The target was a thioesterase domain-containing protein from Bernardetia.

Target sequence: MNPILAMMKSQEGKKMGAMNPPLSAWLDGRLISASEGELEMEYQVREEMTNPVAILHGGVHAAIMDDLIGMSCFSLALPQVYLSINLTVDFLGQAKVGDKIIAKTILVRKGKTIINFSAEIHHAETGKLISRATSNLVNSGMQSAWAKEEE

Starting binder sequence: GKPPRMNIWDMMAILLRRMAERHPIPTEEDYQEALDLLERQRPRHTPEEFAQIREMLRDYYESMRQ

The predicted pose of the binder on its target:
């Protein structure tokens, strides 16, 4: 088990916001489980995440899944930085203020050039699928912080 | 000038690589060396970020000892 994944597993049950940029902190997810390239995170739908009729904004569905995919890529402890080149989102159901939702990522394929992830969001109480996404990340050639030799 | 800011992910990656470098299970010496490295990076973080990084490093260290 790589040390980055081991650190993530040590945080299971805890809020992960402070580990990420302000957007991730604003989402305020709680890590349910971590495995290599596959994370499960719980979120609470808040009023500021919704449109005027109190339904979770499409942009917030996308932000959740994109952020979690990035964390999932980080859990791989790769020597190079991979950058998102697309995110395709299907909005399949609605969530409202007070709902708990669970986002989960799936590592579909890890190649040398491209890594493909999928993600889904479900209502925590009912299990109903409310959105899903697919994303490709491309090897940028930049050295990751994990691969840096000295500090 | 101040040194460039460093995001929490990059800082954690550097610290964890340092702690895992010598032993499969980090020793107290490995942990103290990682804390010393983190302290040298204090200007790159807000006080809130620094505290969170230190807490996560402790949680990792304690989890590896179980």
């Amino acid at each position: 088990m790589n040390p980055i994944l081991a650190m993530m597993k040590s945080q299971e049950g805890k809020k992960m916001g402070a580990m990420n940029p302000p957007l991730s902190a604003w989402l305020d997810g709680r890590l349910i489980s971590a495995s290599e390239g596959e994370l499960e995170m719980e979120y609470q739908v808040r009023e500021e995440m919704t449109n005027p009729v109190a339904i979770l904004h499409g942009g917030v569905h996308a932000a959740i899944m994109d952020d979690l995919i990035g964390m999932s890529c980080f859990s791989l402890a790769l020597p190079q930085v991979y950058l998102s080149i697309n995110l395709t989102v299907d909005f399949l159901g609605q969530a409202k203020v007070g709902d708990k939702i669970i986002a989960k990522t799936i590592l579909v394929r890890k190649g040398k050039t491209i890594i493909n992830f999928s993600a889904e969001i479900h209502h925590a109480e009912t299990g109903k699928l409310i959105s899903r996404a697919t994303s490709n990340l491309v090897n940028s050639g930049m050295q990751s912080a994990w691969a840096k030799e000295e500090e | 000038g101040k040194p460039p800011r460093m995001n929490i992910w990059d800082m954690m990656a550097i610290l964890l690589r340092r702690m895992a470098e010598r032993h499969p299970i980090p020793t107290e010496e490995d942990y103290q060396e990682a804390l010393d490295l983190l302290e040298r990076q204090r200007p790159r973080h807000t006080p809130e970020e620094f505290a969170q990084i230190r807490e996560m490093l402790r949680d990792y260290y304690e989890s590896m000892r179980q």

Binding was never measured, and all structures and outcomes here are computed predictions.

## Variant 1

Serine in place of Ala13, methionine in place of Gln41 and leucine in place of Tyr60 were expected to reduce the binder's affinity sharply. Ala13 had nestled against target Phe74, Ala145 and Trp146, and Tyr60 against target Pro3, Ala6 and Met7, while Gln41 was peripheral. The variant could not be placed reliably on the target, and no single replacement could be blamed.

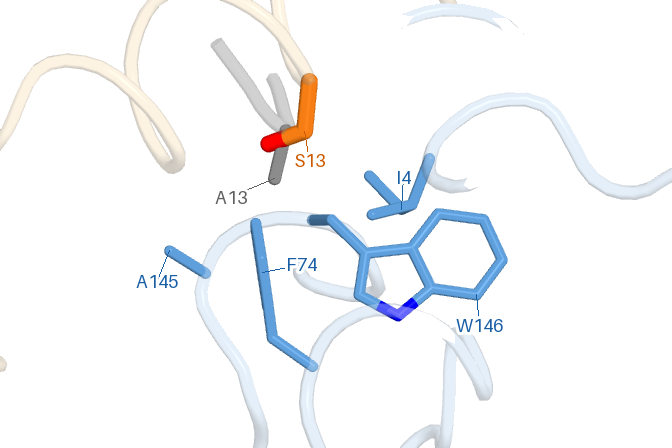
Serine (orange) in place of Ala13 (gray), with target Ile4, Phe74, Ala145 and Trp146 (blue). These views use one predicted model apiece and draw its polar contacts as dashes; the text follows the consensus of the predictions, so the two can differ.

## Variant 2

Isoleucine in place of Trp9 had a negative predicted effect. Tryptophan had hydrogen-bonded to target Asn20 and rested against Asn20, Met71 and Phe74. Isoleucine kept only Phe74, suggesting that this site needed the indole's reach and hydrogen-bond donor.

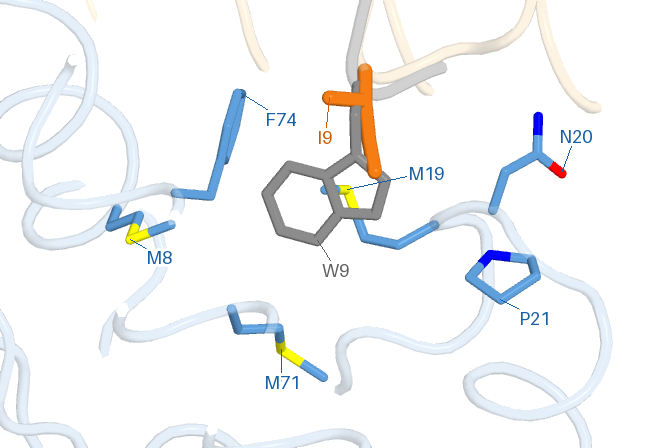
Isoleucine in place of Trp9, near target Asn20, Met71 and Phe74.

## Variant 3

With leucine in place of Gln52, predicted affinity was essentially unchanged. Leucine retained the contact with target Ala18 and added Met19, but the extra nonpolar contact brought no evident benefit.

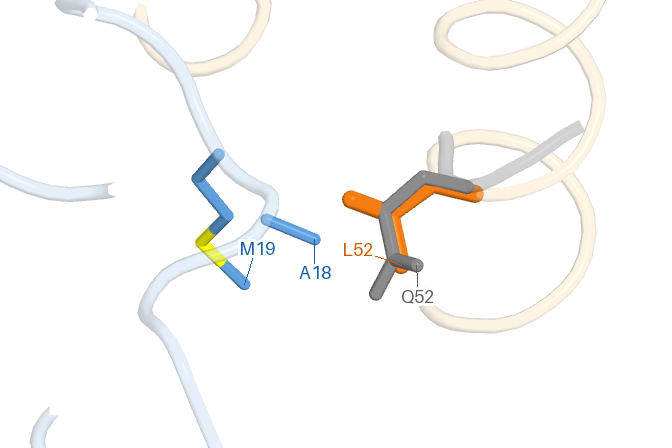
Leucine in place of Gln52, beside target Ala18 and Met19.

## Variant 4

The predicted effect of histidine in place of Arg18 was neutral. Arginine had only grazed target Glu151, so little was presumably lost when histidine made no lasting contact.

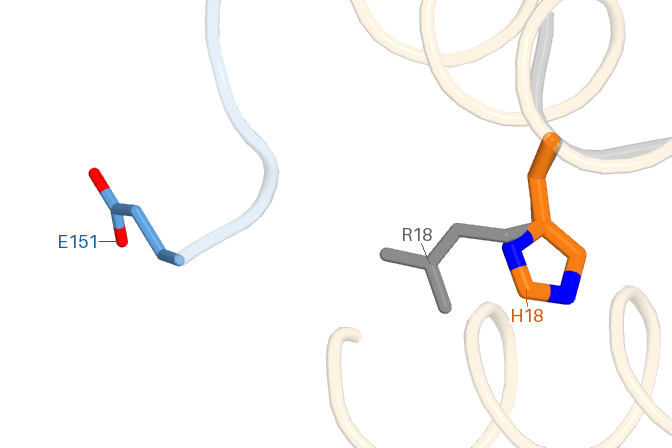
Histidine in place of Arg18, with target Glu151.

## Variant 5

Serine in place of Ala20 was expected to enhance affinity, and this variant became the parent sequence. Both small side chains lay against target Pro3, while binder Ile14 gained a contact with target Glu150. The hydroxyl showed no hydrogen bond to the target, so the benefit may have come from a subtle settling of the binder's first helix.

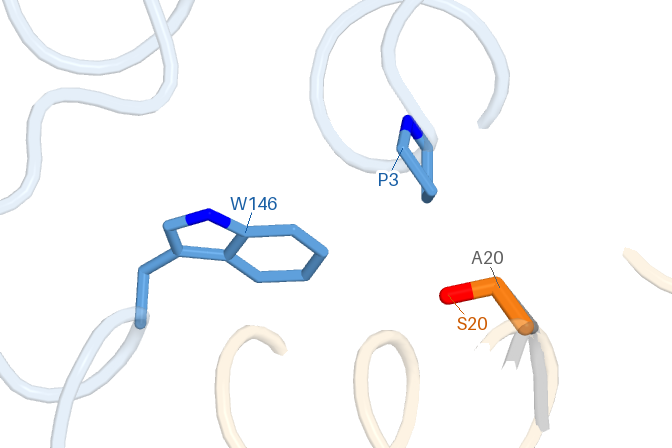
Serine in place of Ala20, near target Pro3 and Trp146.

## Variant 6

Valine in place of Ile14 left predicted affinity about the same. The shorter branched side chain still reached target Glu150, so the missing carbon seemed dispensable.

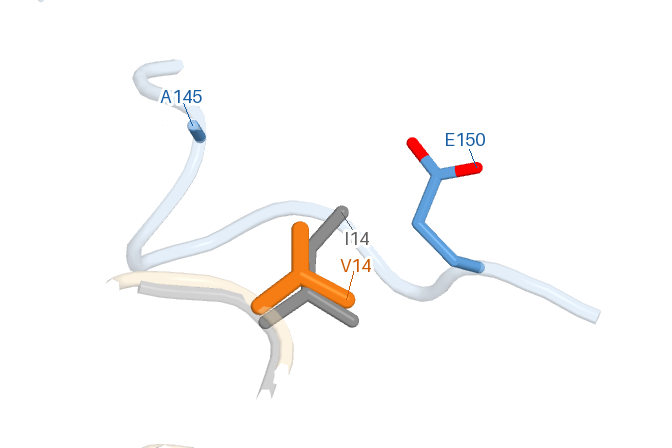
Valine in place of Ile14, with target Ala145 and Glu150.

## Variant 7

For lysine in place of Met6, isoleucine in place of Leu16 and tryptophan in place of Tyr60, the predicted effect was strongly negative. Lysine formed a new salt bridge with target Glu150, but position 16 lost target Ile4, and both position 60 and binder Ser20 lost target Pro3. Poorer packing on the target's N-terminal helix probably outweighed the added charge pair.

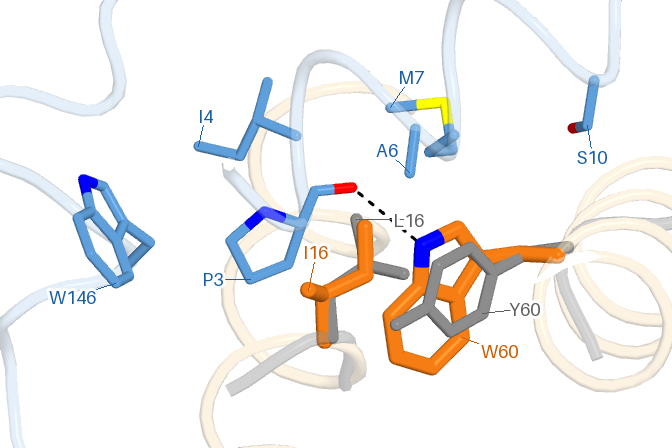
Tryptophan in place of Tyr60 and isoleucine in place of Leu16, with target Pro3, Ile4, Ala6 and Met7.

## Variant 8

On its own, tryptophan in place of Tyr60 was expected to reduce affinity greatly. It kept target Ala6 and Met7 but again lost Pro3, and binder Arg17 lost a hydrogen bond to the backbone of target Lys148. The larger ring apparently fitted this helical surface poorly, which could alone account for the previous result.

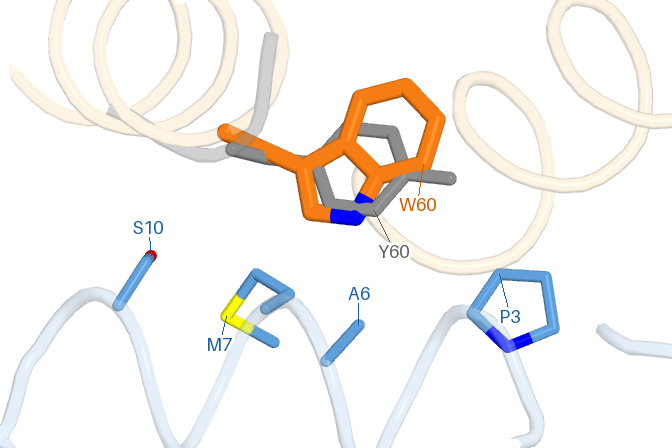
Tryptophan in place of Tyr60, beside target Pro3, Ala6, Met7 and Ser10.

## Variant 9

Glycine in place of Leu16, methionine in place of Leu37 and alanine in place of Glu48 had a large negative predicted effect. Leu16 had covered target Pro3, Ile4 and Met7, a hydrophobic patch that glycine scarcely reached, and binder Ala13 lost target Phe74 and Ala145. The other replaced residues had little or no target contact, making glycine the likeliest cause, though it was not tested alone.

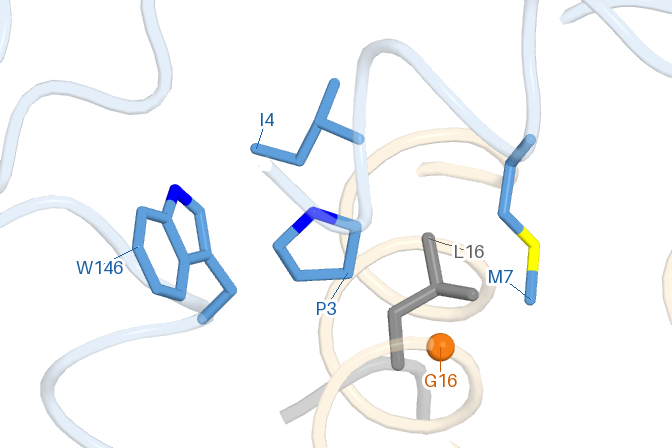
Glycine in place of Leu16, with target Pro3, Ile4, Met7 and Trp146.

## Variant 10

Predicted affinity fell steeply with serine in place of Arg17, threonine in place of Asp59 and arginine in place of Met64. Arg17 had lain against target Trp146 and hydrogen-bonded to the backbone of Ala147 and Lys148. Asp59 had made a hydrogen bond to target Gln11 and a salt bridge with Lys14, while Met64 only brushed target Ala6. Short, neutral side chains probably could not maintain those polar links, but no trustworthy binding geometry emerged to confirm this.

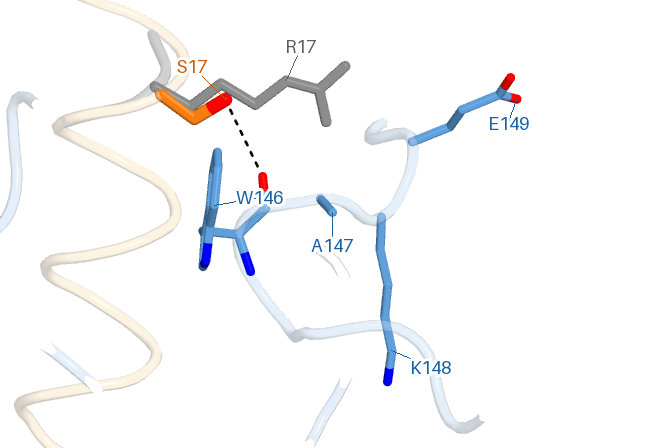
Serine in place of Arg17, with target Trp146, Ala147, Lys148 and Glu149.

## Variant 11

Asparagine in place of Leu16 was expected to reduce affinity. The binder shifted, and position 16 left target Pro3, Ile4 and Met7 for hydrogen bonds with target Ala145 and Lys148. Binder Ala13 also lost target Phe74 and Ala145. Like glycine, a polar amide seemed unable to supply leucine's hydrophobic packing.

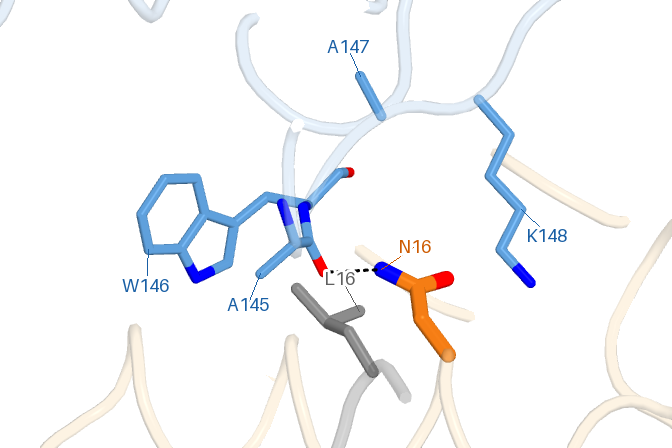
Asparagine in place of Leu16, with the old binder overlaid on the new pose near target Ala145 to Lys148.

## Variant 12

The predicted effect of arginine in place of Ala13 was strongly negative. Both touched target Phe74, Ala145 and Trp146, so the contacts did not explain the drop. A long, charged side chain may have been costly to fit among these nonpolar residues.

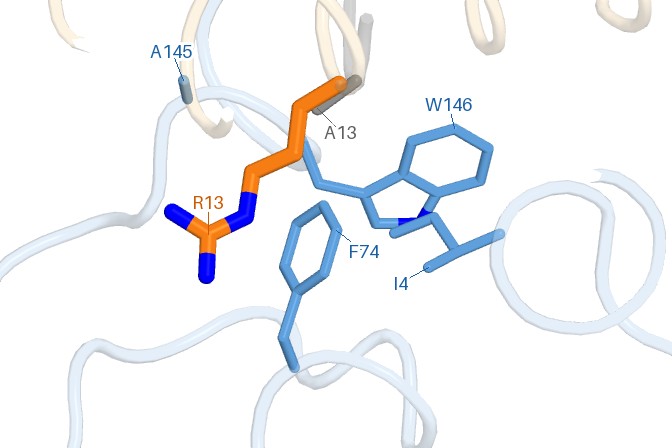
Arginine in place of Ala13, with target Ile4, Phe74, Ala145 and Trp146.

## Variant 13

Together, aspartate in place of Glu48, leucine in place of Gln52 and phenylalanine in place of Met64 were expected to reduce affinity. Leucine kept glutamine's contacts with target Ala18 and Met19, and the other new residues did not engage the target. Binder Met12 lost target Met7, hinting at an indirect cost of uncertain origin.

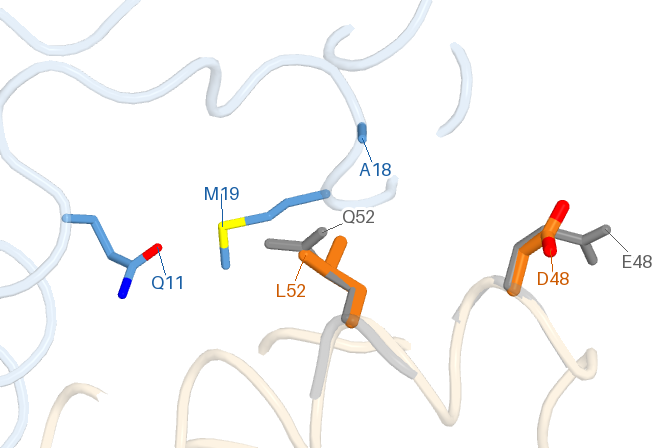
Leucine in place of Gln52 and aspartate in place of Glu48, with target Gln11, Ala18 and Met19.

## Variant 14

Glycine in place of Ile8 had a positive predicted effect and joined Ser20 in the parent sequence. Isoleucine had leaned on target Met19, which glycine hardly touched. Binder Met12 and Ile53 now reached that methionine, and binder Gln52 reached target Met16. Removing the side chain plausibly let the target's loop settle against the binder's first and third helices.

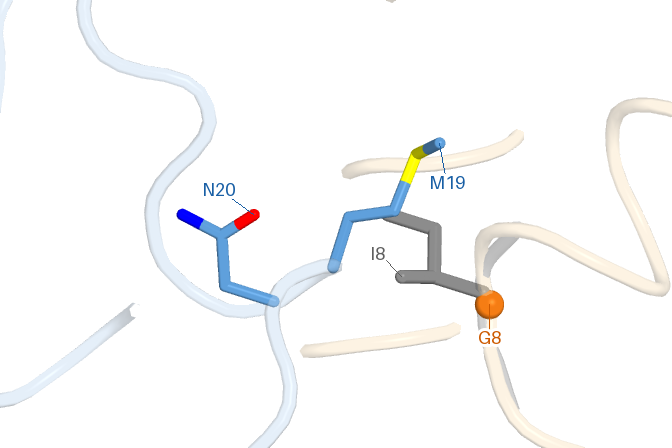
Glycine in place of Ile8, beside target Met19 and Asn20.

## Variant 15

Serine in place of Asn7 made no appreciable difference to predicted affinity. Neither residue at this loop position held on to the target, and the loss of a hydrogen bond from binder Arg17 to the backbone of target Trp146 appeared tolerable.

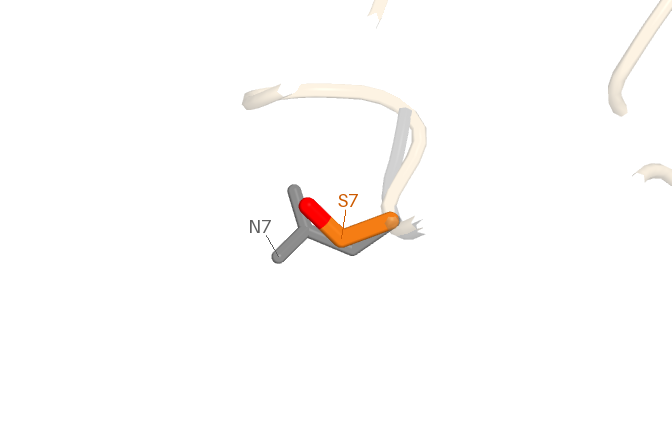
Serine in place of Asn7, with no target residue near enough to show.

## Variant 16

Alanine in place of Arg18, leucine in place of Gln52 and isoleucine in place of Tyr60 were expected to reduce affinity severely. Alanine gave up glancing contacts with target Glu150 and Glu151, and leucine exchanged target Met16 for Ala18. Isoleucine kept only target Met7, losing Pro3 and Ala6, while neighbouring binder Asp59 lost its links to target Gln11 and Lys14. Removal of the tyrosine was the main suspect, given variant 8.

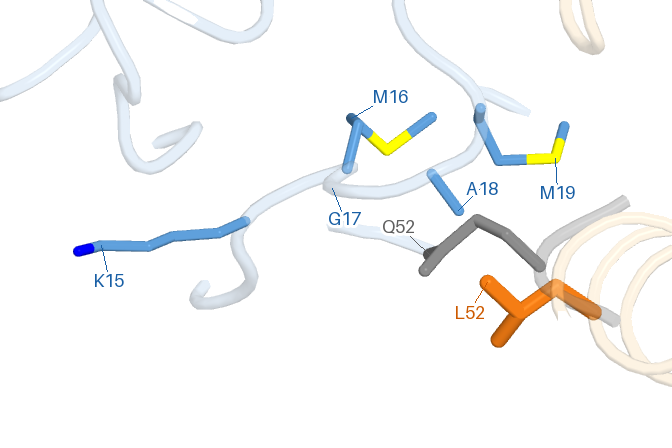
Leucine in place of Gln52, with target Lys15 to Met19.

## Variant 17

With lysine in place of Arg22, glycine in place of Ala34 and asparagine in place of Gln41, the predicted effect was positive, and all three entered the parent sequence. These positions, in a binder loop and the second helix, had no persistent target contact before or after, which left the gain unexplained.

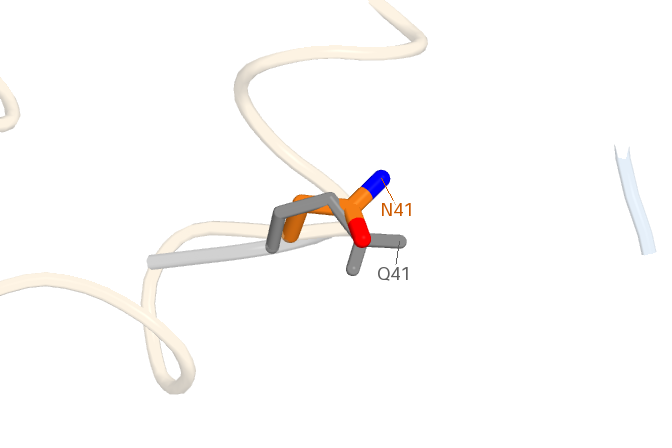
Asparagine in place of Gln41, with no target residue close enough to draw.

## Variant 18

Histidine in place of Arg40 was predicted to be neutral and was not kept. Only a marginal contact between the binder's second helix and target Glu150 disappeared.

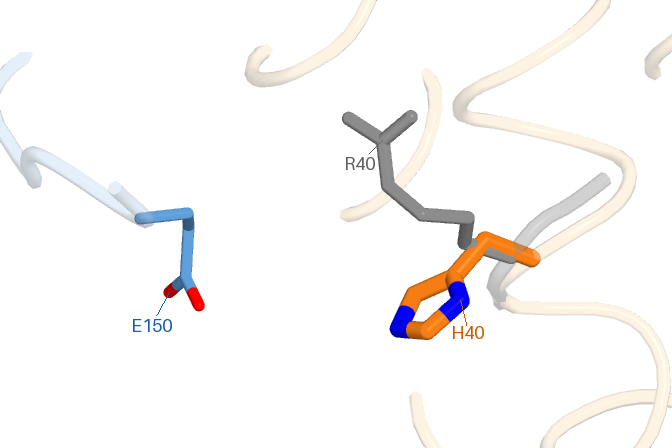
Histidine in place of Arg40, with target Glu150.

## Final design

The best design was variant 17, carrying Gly8, Ser20, Lys22, Gly34 and Asn41. Together these were expected to enhance affinity greatly over the start, and the interface was modelled with confidence.

Final binder sequence: GKPPRMNGWDMMAILLRRMSEKHPIPTEEDYQEGLDLLERNRPRHTPEEFAQIREMLRDYYESMRQ

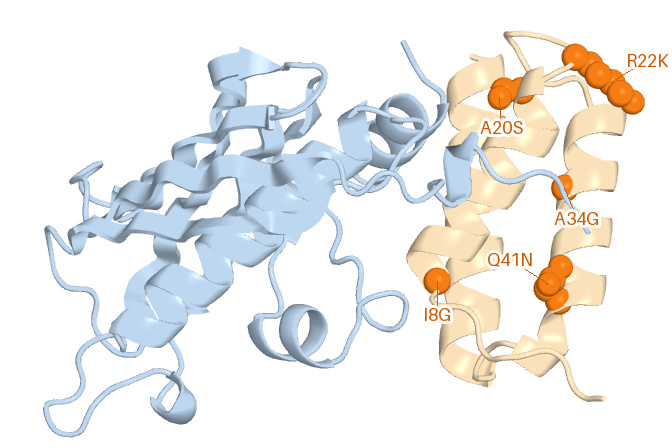
The final complex, with the target pale blue, the binder pale orange and side chains that differ from the start as orange spheres.

The predictions favored a nonpolar centre built on the binder's first and third helices. Leu16 and Tyr60 covered the target helix around Pro3 and Met7, Trp9 reached target Phe74 while hydrogen-bonding to Asn20, and a small Ala13 sat against target Phe74, Ala145 and Trp146. Glycine at binder position 8 suited an arrangement with Met12, Ile53 and Met56 around target Met19, and serine was preferred to alanine at binder position 20. At the edges, the best models kept Arg17 bonded to the target's C-terminal backbone and an acidic Asp59 facing target Gln11 and Lys14, although neither was replaced alone.

For the binder, the predictions argued against a smaller aliphatic residue at position 9, a bulky charged one at 13, glycine or a polar amide at 16, and a larger ring or probably an aliphatic side chain at 60.